A minibinder against glutamyl-tRNA amidotransferase

The starting design was a helical minibinder of 79 residues. Its target was glutamyl-tRNA amidotransferase from the Parcubacteria group, or possibly one domain of that protein.

Target sequence: MLQDTIAKELHEAMAAKNELRLSVFRLLSAAIHNREISERTKRRAGVALSDEEILQVVRGEMKKRNDAVEAYAAGGRHEAAAREREEAAVLALLLPPELSDAELAVFVEEGMRALGASSEAPSFGKLMGWLKGRVLGRASGERVLAAARKRLADA

Starting design: DKYLRRYLKALKRAGRFAKKLIKKGKKKGNPAMAAIAWRKGSQLRYDFIVKVKAGDDSDDEDDEEEDNAEIDEIMKEDQ

In silico complex, binder last:
Amino acid sequence: MLQDTIAKELHEAMAAKNELRLSVFRLLSAAIHNREISERTKRRAGVALSDEEILQVVRGEMKKRNDAVEAYAAGGRHEAAAREREEAAVLALLLPPELSDAELAVFVEEGMRALGASSEAPSFGKLMGWLKGRVLGRASGERVLAAARKRLADA
Amino acid sequence: DKYLRRYLKALKRAGRFAKKLIKKGKKKGNPAMAAIAWRKGSQLRYDFIVKVKAGDDSDDEDDEEEDNAEIDEIMKEDQ
Repeated sequence: MLQDTIAKELHEAMAAKNELRLSVFRLLSAAIHNREISERTKRRAGVALSDEEILQVVRGEMKKRNDAVEAYAAGGRHEAAAREREEAAVLALLLPPELSDAELAVFVEEGMRALGASSEAPSFGKLMGWLKGRVLGRASGERVLAAARKRLADA
Repeated sequence: DKYLRRYLKALKRAGRFAKKLIKKGKKKGNPAMAAIAWRKGSQLRYDFIVKVKAGDDSDDEDDEEEDNAEIDEIMKEDQ
């Protein structure tokens, strides 16, 4: 389970006194806890997060670092930007491999069949919603959007 | 749940802290302040989690004037 991996990474970073990894995994642990509280409130029960839910948290943490890179660079703070870039790279190692173009096309075809069995192709919005639930961040939103638009244009 | 209420207080305080930093950064045209703000908010949440794991049941005081003073200090250092 991914949560166990993250806990192990935090303990190993502490033991190694690795300040870069400590910064990453301490803040990631806090973000996971925030999501757990949100789920506990909704379900009224202490339920462990799924790997998919934890990956959503990881991607959110990466977005924060990537936004920080841009902000620091715009302010001339290039050393801080580099530190944020390094943190994002550590987080990226927790993500599953990105889908190939061929793999993404398979998901798009599955969505077309699942949603468009009647007389016409599904709407762009329905296809994107279906893909979001299947791709789970293994392709950028730009790639998913481009693949969906291309396929619907060919329909 | 008493823990949930304590955590929600800590979350609200961290959010208020971050919003004030972002607002002041925008007034000074400092785009880097948003990055400082989210990181500071995250650190405040982590500090709360560590406090509770250590068994510290002390009252979770919300001191807005202390937070404002720290924000002003951060703004001075970021020149």

All structures and binding changes here came from a computer model's assessment of each variant's interface, and none was measured.

The binder's second helix lay across the target's helices, from P31 beside target A74 and G75 to I49 beside target A30 and H33. From the first helix, binder Y3 and Y7 met the patch around target H33, N34 and I37. Near the chain's ends, binder D1 and D78 formed salt bridges with target R40 and R77, respectively.

Variant 1. With R39N in the second helix, the binder's hold on the target was predicted to loosen sharply. The arginine had formed salt bridges with target E84 and E87 and a hydrogen bond to target S23, despite lying near the target's positive R65. Asparagine is neutral and probably too short to reach those partners, and the model could not place this binder reliably.

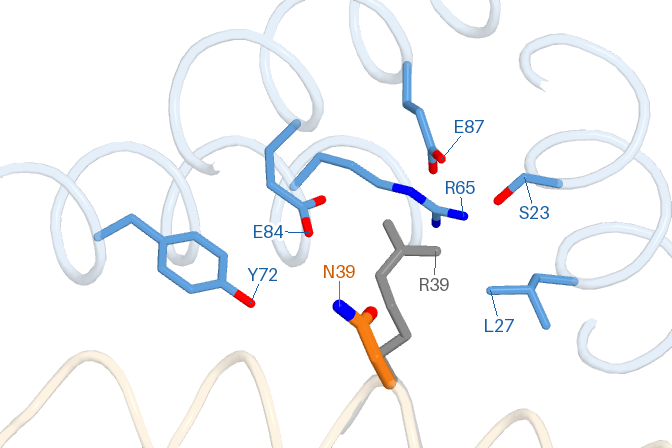
R39N is overlaid on the earlier pose, with the old side chain gray, the new one orange, and target residues including S23, E84 and E87 blue. Dashes in these pictures mark polar contacts in a single prediction; some don't hold up in repeat predictions, and the text doesn't count them.

Variant 2. In the variant with Y46F and I49S, the modelled interaction was greatly weakened. On the second helix, Y46 had rested against target R26 and A30, and I49 against target A30 and H33. The edits removed a hydroxyl and a nonpolar packing surface together, and no dependable complex emerged to show which mattered.

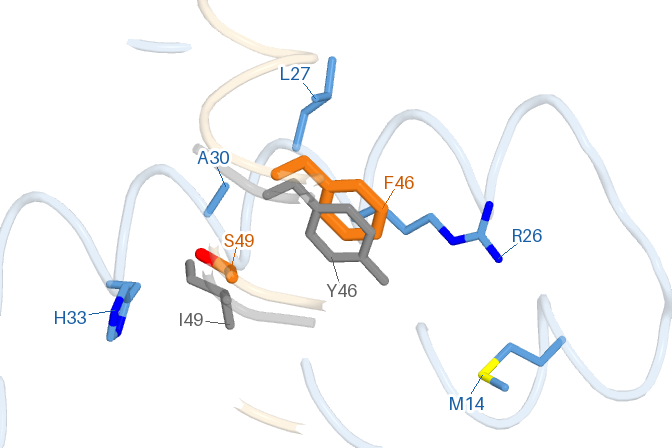
Y46F and I49S are shown with target residues including R26, A30 and H33.

Variant 3. Versus the starting design, the variant with R45L and I49Y was predicted to bind about equally well, and it was not kept. Leucine removed a positive charge near target K64 and only grazed target N34. Tyrosine kept the contacts with target A30 and H33 and added S29, while binder Y46 reached target L27. These gains may have been offset as binder Y7 lost its packing against target H33 and its hydrogen bond to N34.

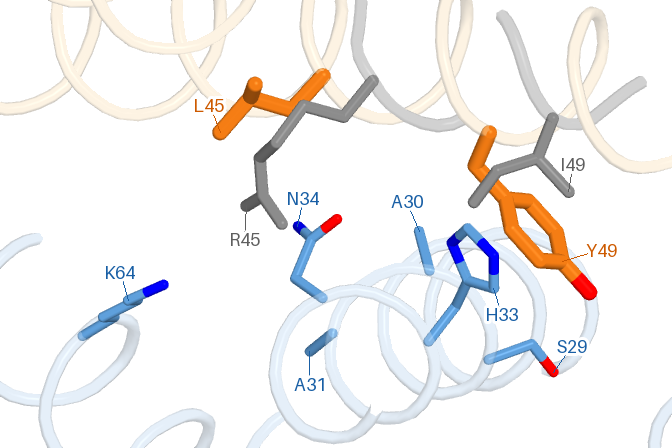
R45L and I49Y appear with target residues including S29, H33, N34 and K64.

Variant 4. Predicted binding deteriorated after Y7W in the first helix. Tyrosine had fitted against target H33, N34 and I37 and hydrogen-bonded to N34. The larger tryptophan may have suited that patch poorly, although the binder's position was too uncertain to tell.

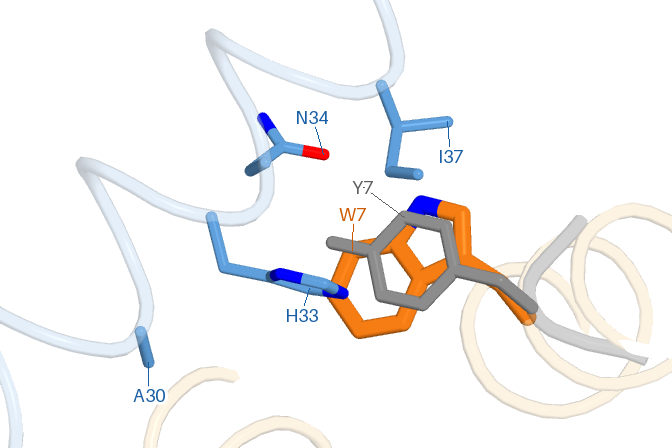
Y7W is shown beside target A30, H33, N34 and I37.

Variant 5. The A10M edit helped computed binding, and this became the best design so far. Neither alanine nor methionine at this first-helix position touched the target consistently, but binder Y46 gained a hydrogen bond to target R26. The longer side chain may have acted indirectly, by adjusting how the binder's helices packed together.

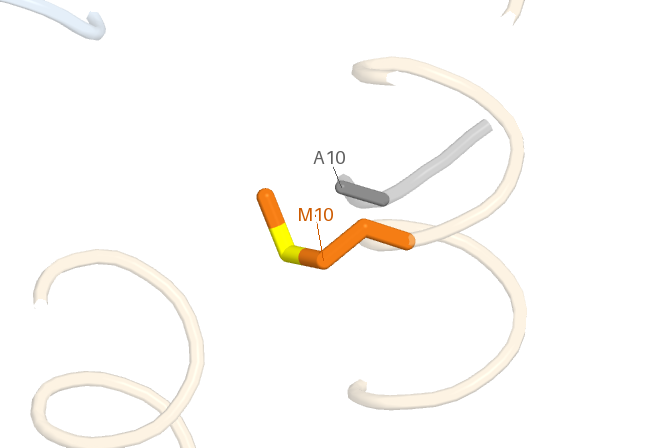
A10M is shown, with no target residue near enough to draw.

Variant 6. The variant adding Y7T and R39M was expected to bind far less avidly than the best design so far. Threonine removed the ring that had covered target H33, N34 and I37, and methionine offered no charge for target E84 and E87. No reliable arrangement was found, and either loss could have contributed.

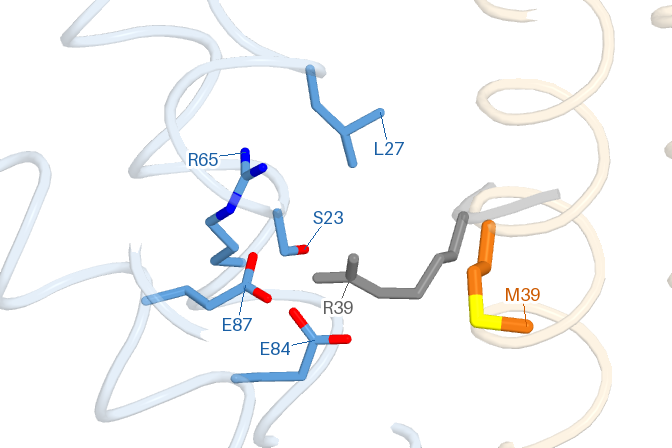
R39M is overlaid on the earlier pose near target S23, R65, E84 and E87.

Variant 7. With A32P present, the binder's predicted hold loosened. Proline touched target Y72 as alanine had, and binder R45 gained contact with target N34, but binder W38 and Y46 lost contact with target A68 and A30, respectively. Proline restricts the backbone, so placing it early in the second helix may have shifted the residues that followed.

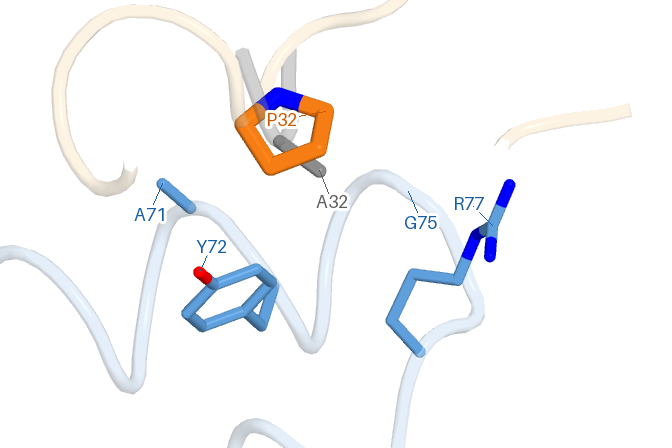
A32P appears with target A71, Y72, G75 and R77.

Variant 8. In the variant with I36M and R39E, the computed interaction was severely weakened. Binder I36 had leaned on target Y72 from the second helix, and the model gave no trustworthy placement for its replacement. Glutamate at binder position 39 would be expected to repel target E84 and E87, though its effect was not separated from the methionine's.

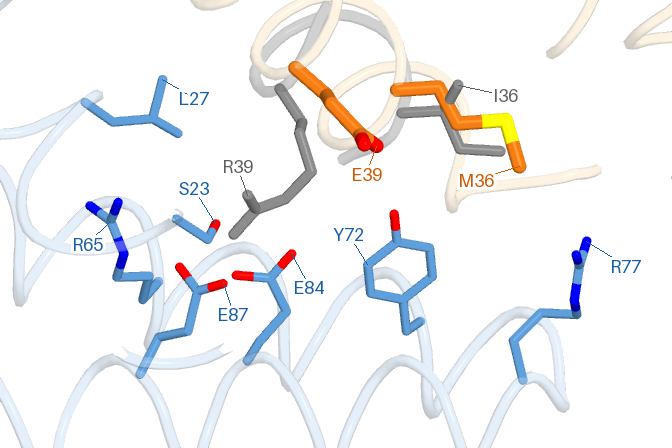
I36M and R39E are overlaid on the earlier pose near target Y72, E84 and E87.

Variant 9. Versus the best design so far, the variant with I36T and Y46N was predicted to be much the weaker binder. Smaller polar residues replaced the isoleucine against target Y72 and the tyrosine against target R26 and A30. Lost packing was a plausible cause, but the complex was too uncertain to confirm it.

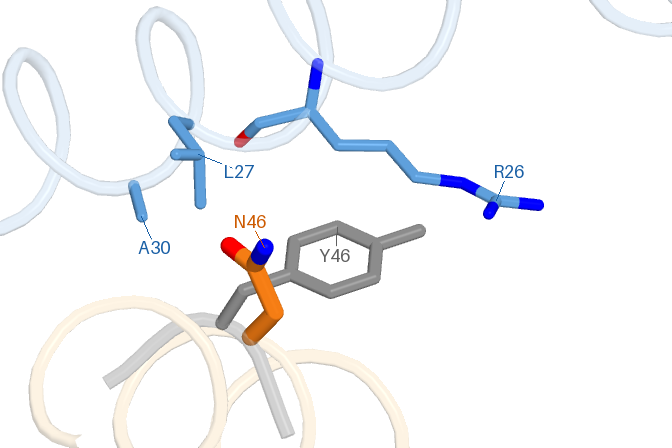
Y46N is overlaid on the earlier pose beside target R26, L27 and A30.

Variant 10. Modelled binding deteriorated greatly after A35F and W38E in the second helix. Alanine had sat against target A68 and Y72, whereas phenylalanine met D67, A68 and A71. Tryptophan had spanned target K64, R65 and A68, whereas glutamate reached only K64, forming a salt bridge. Binder R45 gained target N34, but binder P31 and I36 lost their contacts, suggesting that their end of the helix had lifted.

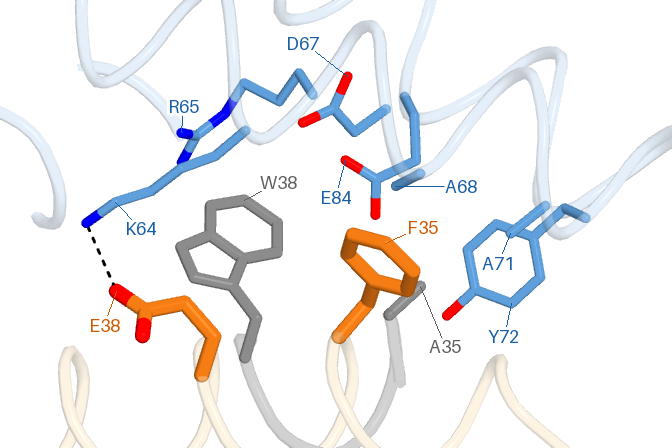
A35F and W38E are shown with target residues including K64, A68, A71 and Y72.

Variant 11. Together, D1Y and Y3E badly hurt predicted binding. The first removed the charge that paired the binder's opening loop with target R40. The second removed a tyrosine that had hydrogen-bonded to target H33 and lain against H33 and I37. The model settled on no convincing complex, and neither edit could be singled out.

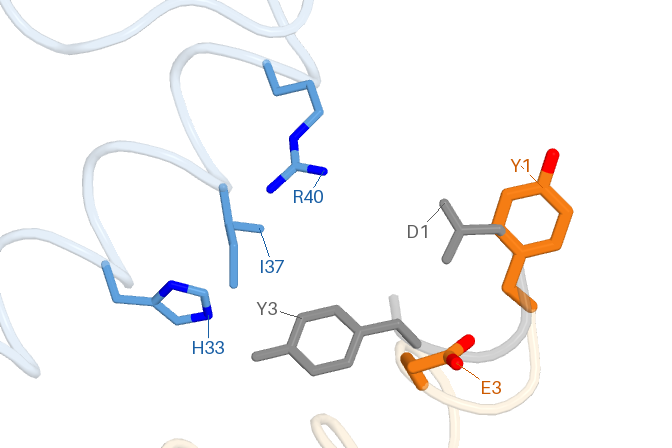
D1Y and Y3E appear beside target H33, I37 and R40.

Variant 12. The Y7Q variant was expected to bind less avidly than the best design so far. Glutamine can form hydrogen bonds, yet it made no lasting target contact. Binder D1 also lost its salt bridge to target R40, and binder Y3 its packing against target H33, suggesting that Y7 had helped seat its neighbours.

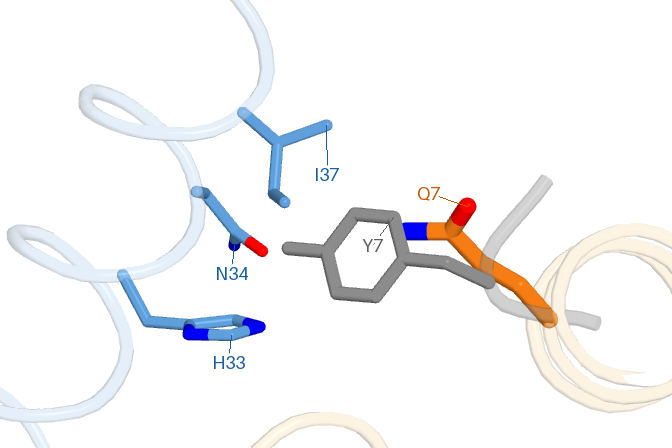
Y7Q is shown with target H33, N34 and I37.

Variant 13. With R39D in place, the modelled hold on the target loosened drastically. A short, negative side chain replaced the partner of target E84 and E87, and the binder could not be positioned with confidence. As with R39N, the likeliest cause was the loss of arginine's charge and reach.

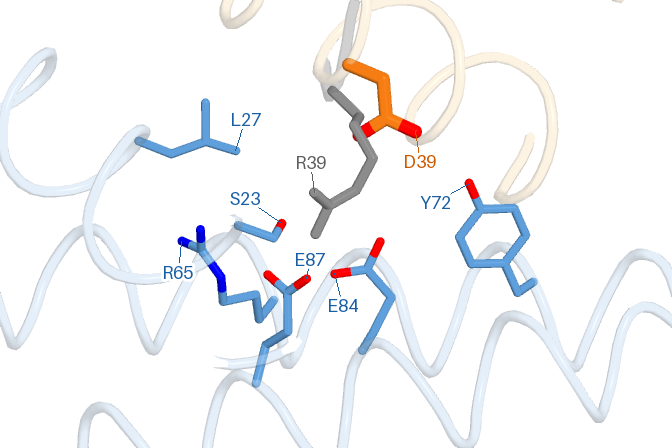
R39D is overlaid on the earlier pose near target S23, R65, E84 and E87.

Variant 14. In the Y7F variant, the predicted interaction was greatly weakened. The ring still touched target N34 and I37, but lost its contact with H33 and its hydrogen bond to N34. This pointed to a role for tyrosine's hydroxyl, although variant 3 had lost the same contacts at no net cost. The contacts did not explain why phenylalanine fared worse than glutamine.

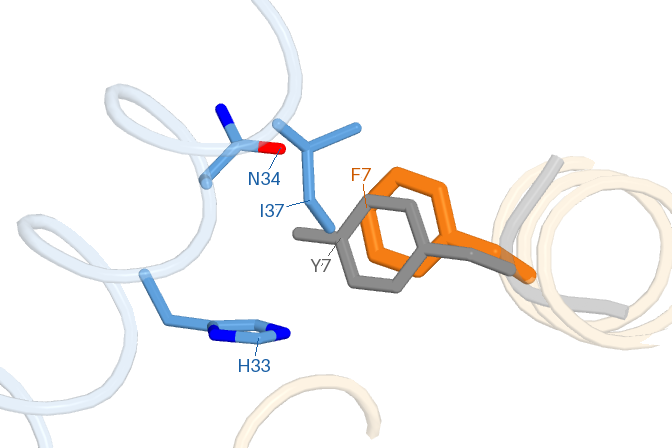
Y7F appears beside target H33, N34 and I37.

Variant 15. Versus the best design so far, the variant with I49V and D78N was predicted to be the stronger binder, and both edits were carried forward with A10M. Valine kept contact with target H33 but not A30. In the third helix, asparagine replaced the salt bridge to target R77 with a hydrogen bond. Neither contact change obviously explained the gain.

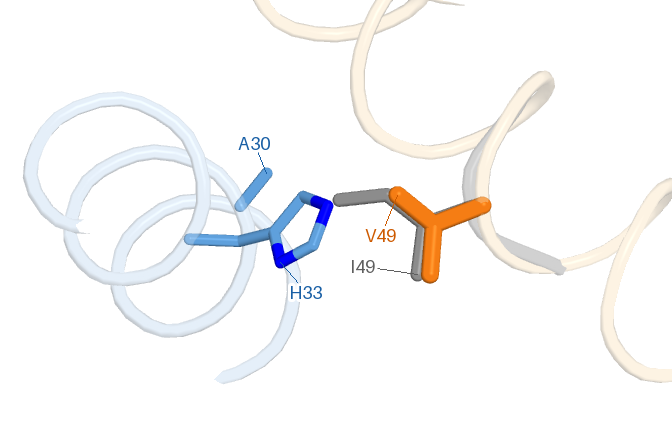
I49V is shown with target A30 and H33.

Variant 16. Computed binding deteriorated steeply after L11Q and Y46N, leaving no credible placement. Binder L11, in the first helix, had only brushed target N34, though it may have supported the fold. Binder Y46 had hydrogen-bonded to target R26 and covered R26 and A30, which the shorter asparagine probably could not do. The edits' effects were not separable.

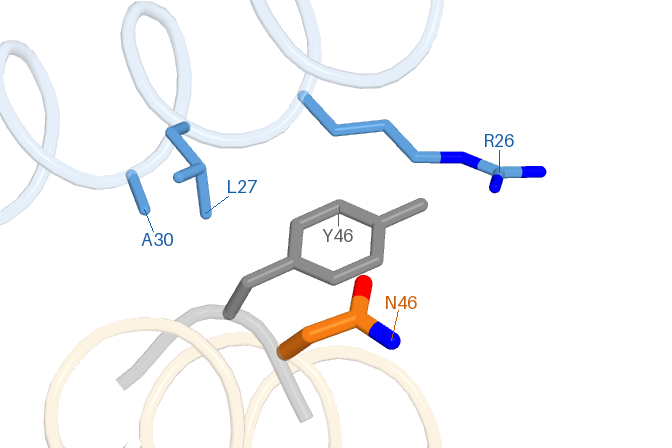
Y46N is laid onto the earlier pose with target R26, L27 and A30.

Variant 17. The V49I edit was roughly neutral for predicted binding, so valine stayed. Isoleucine regained target A30, and binder L4 picked up target T41, without clear benefit. Because this reversal left N78 in place, it suggested that D78N had supplied the gain in variant 15.

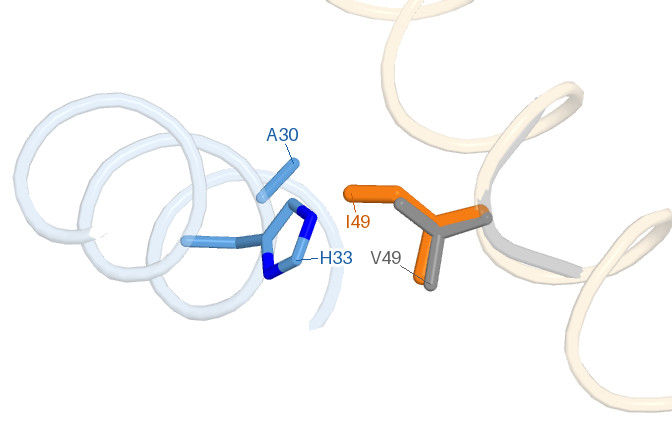
V49I appears beside target A30 and H33.

Variant 18. The A32P variant of the updated design was expected to bind less avidly than the best design so far. Proline kept contact with target Y72, but binder P31 lost target A74 and G75, and binder W38 again lost target A68. Proline once more seemed to disturb how the second helix sat.

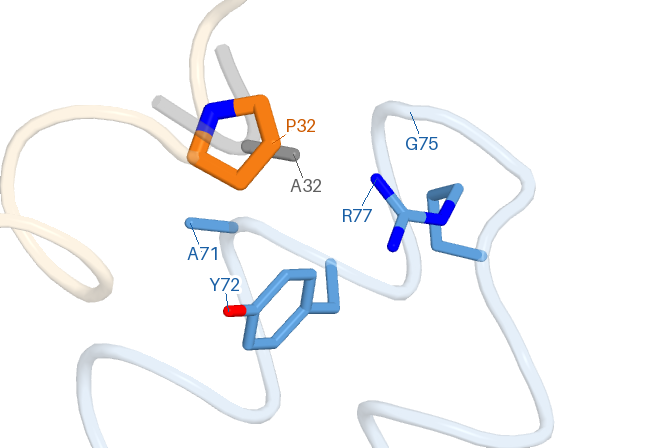
A32P is shown among target A71, Y72, G75 and R77.

The best design overall was variant 15, carrying A10M, I49V and D78N. It was predicted to bind far better than the starting design, and its interface was modelled with confidence.

Final design: DKYLRRYLKMLKRAGRFAKKLIKKGKKKGNPAMAAIAWRKGSQLRYDFVVKVKAGDDSDDEDDEEEDNAEIDEIMKENQ

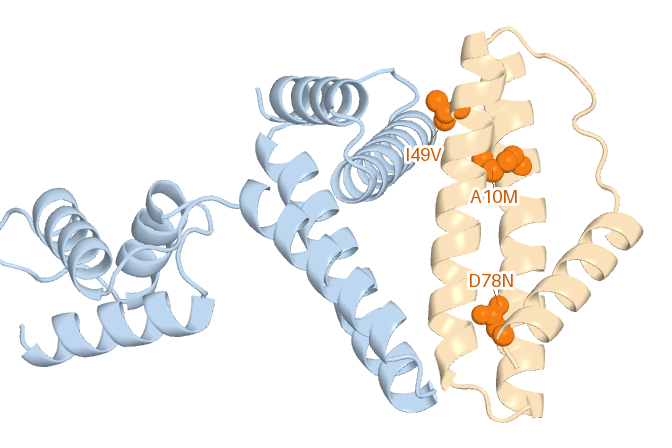
The final complex shows the target in pale blue and the binder in pale orange, with binder M10, V49 and N78 as orange spheres.

Against this target, the predictions favored a long, positive arginine at binder position 39, facing target E84 and E87, and tyrosine at position 7, offering both ring and hydroxyl to target H33, N34 and I37. They also favored methionine at binder position 10, away from the interface, and probably neutral asparagine at 78. Valine and isoleucine served about equally at 49.

Paired edits gave less direct support for keeping the binder's acidic D1, aromatic Y3, W38 and Y46, small A35 and nonpolar I36. The predictions argued against removing or reversing the charge at binder position 39, substituting even another aromatic residue at 7, putting proline at 32, or trading the broad packing side chains for small polar ones.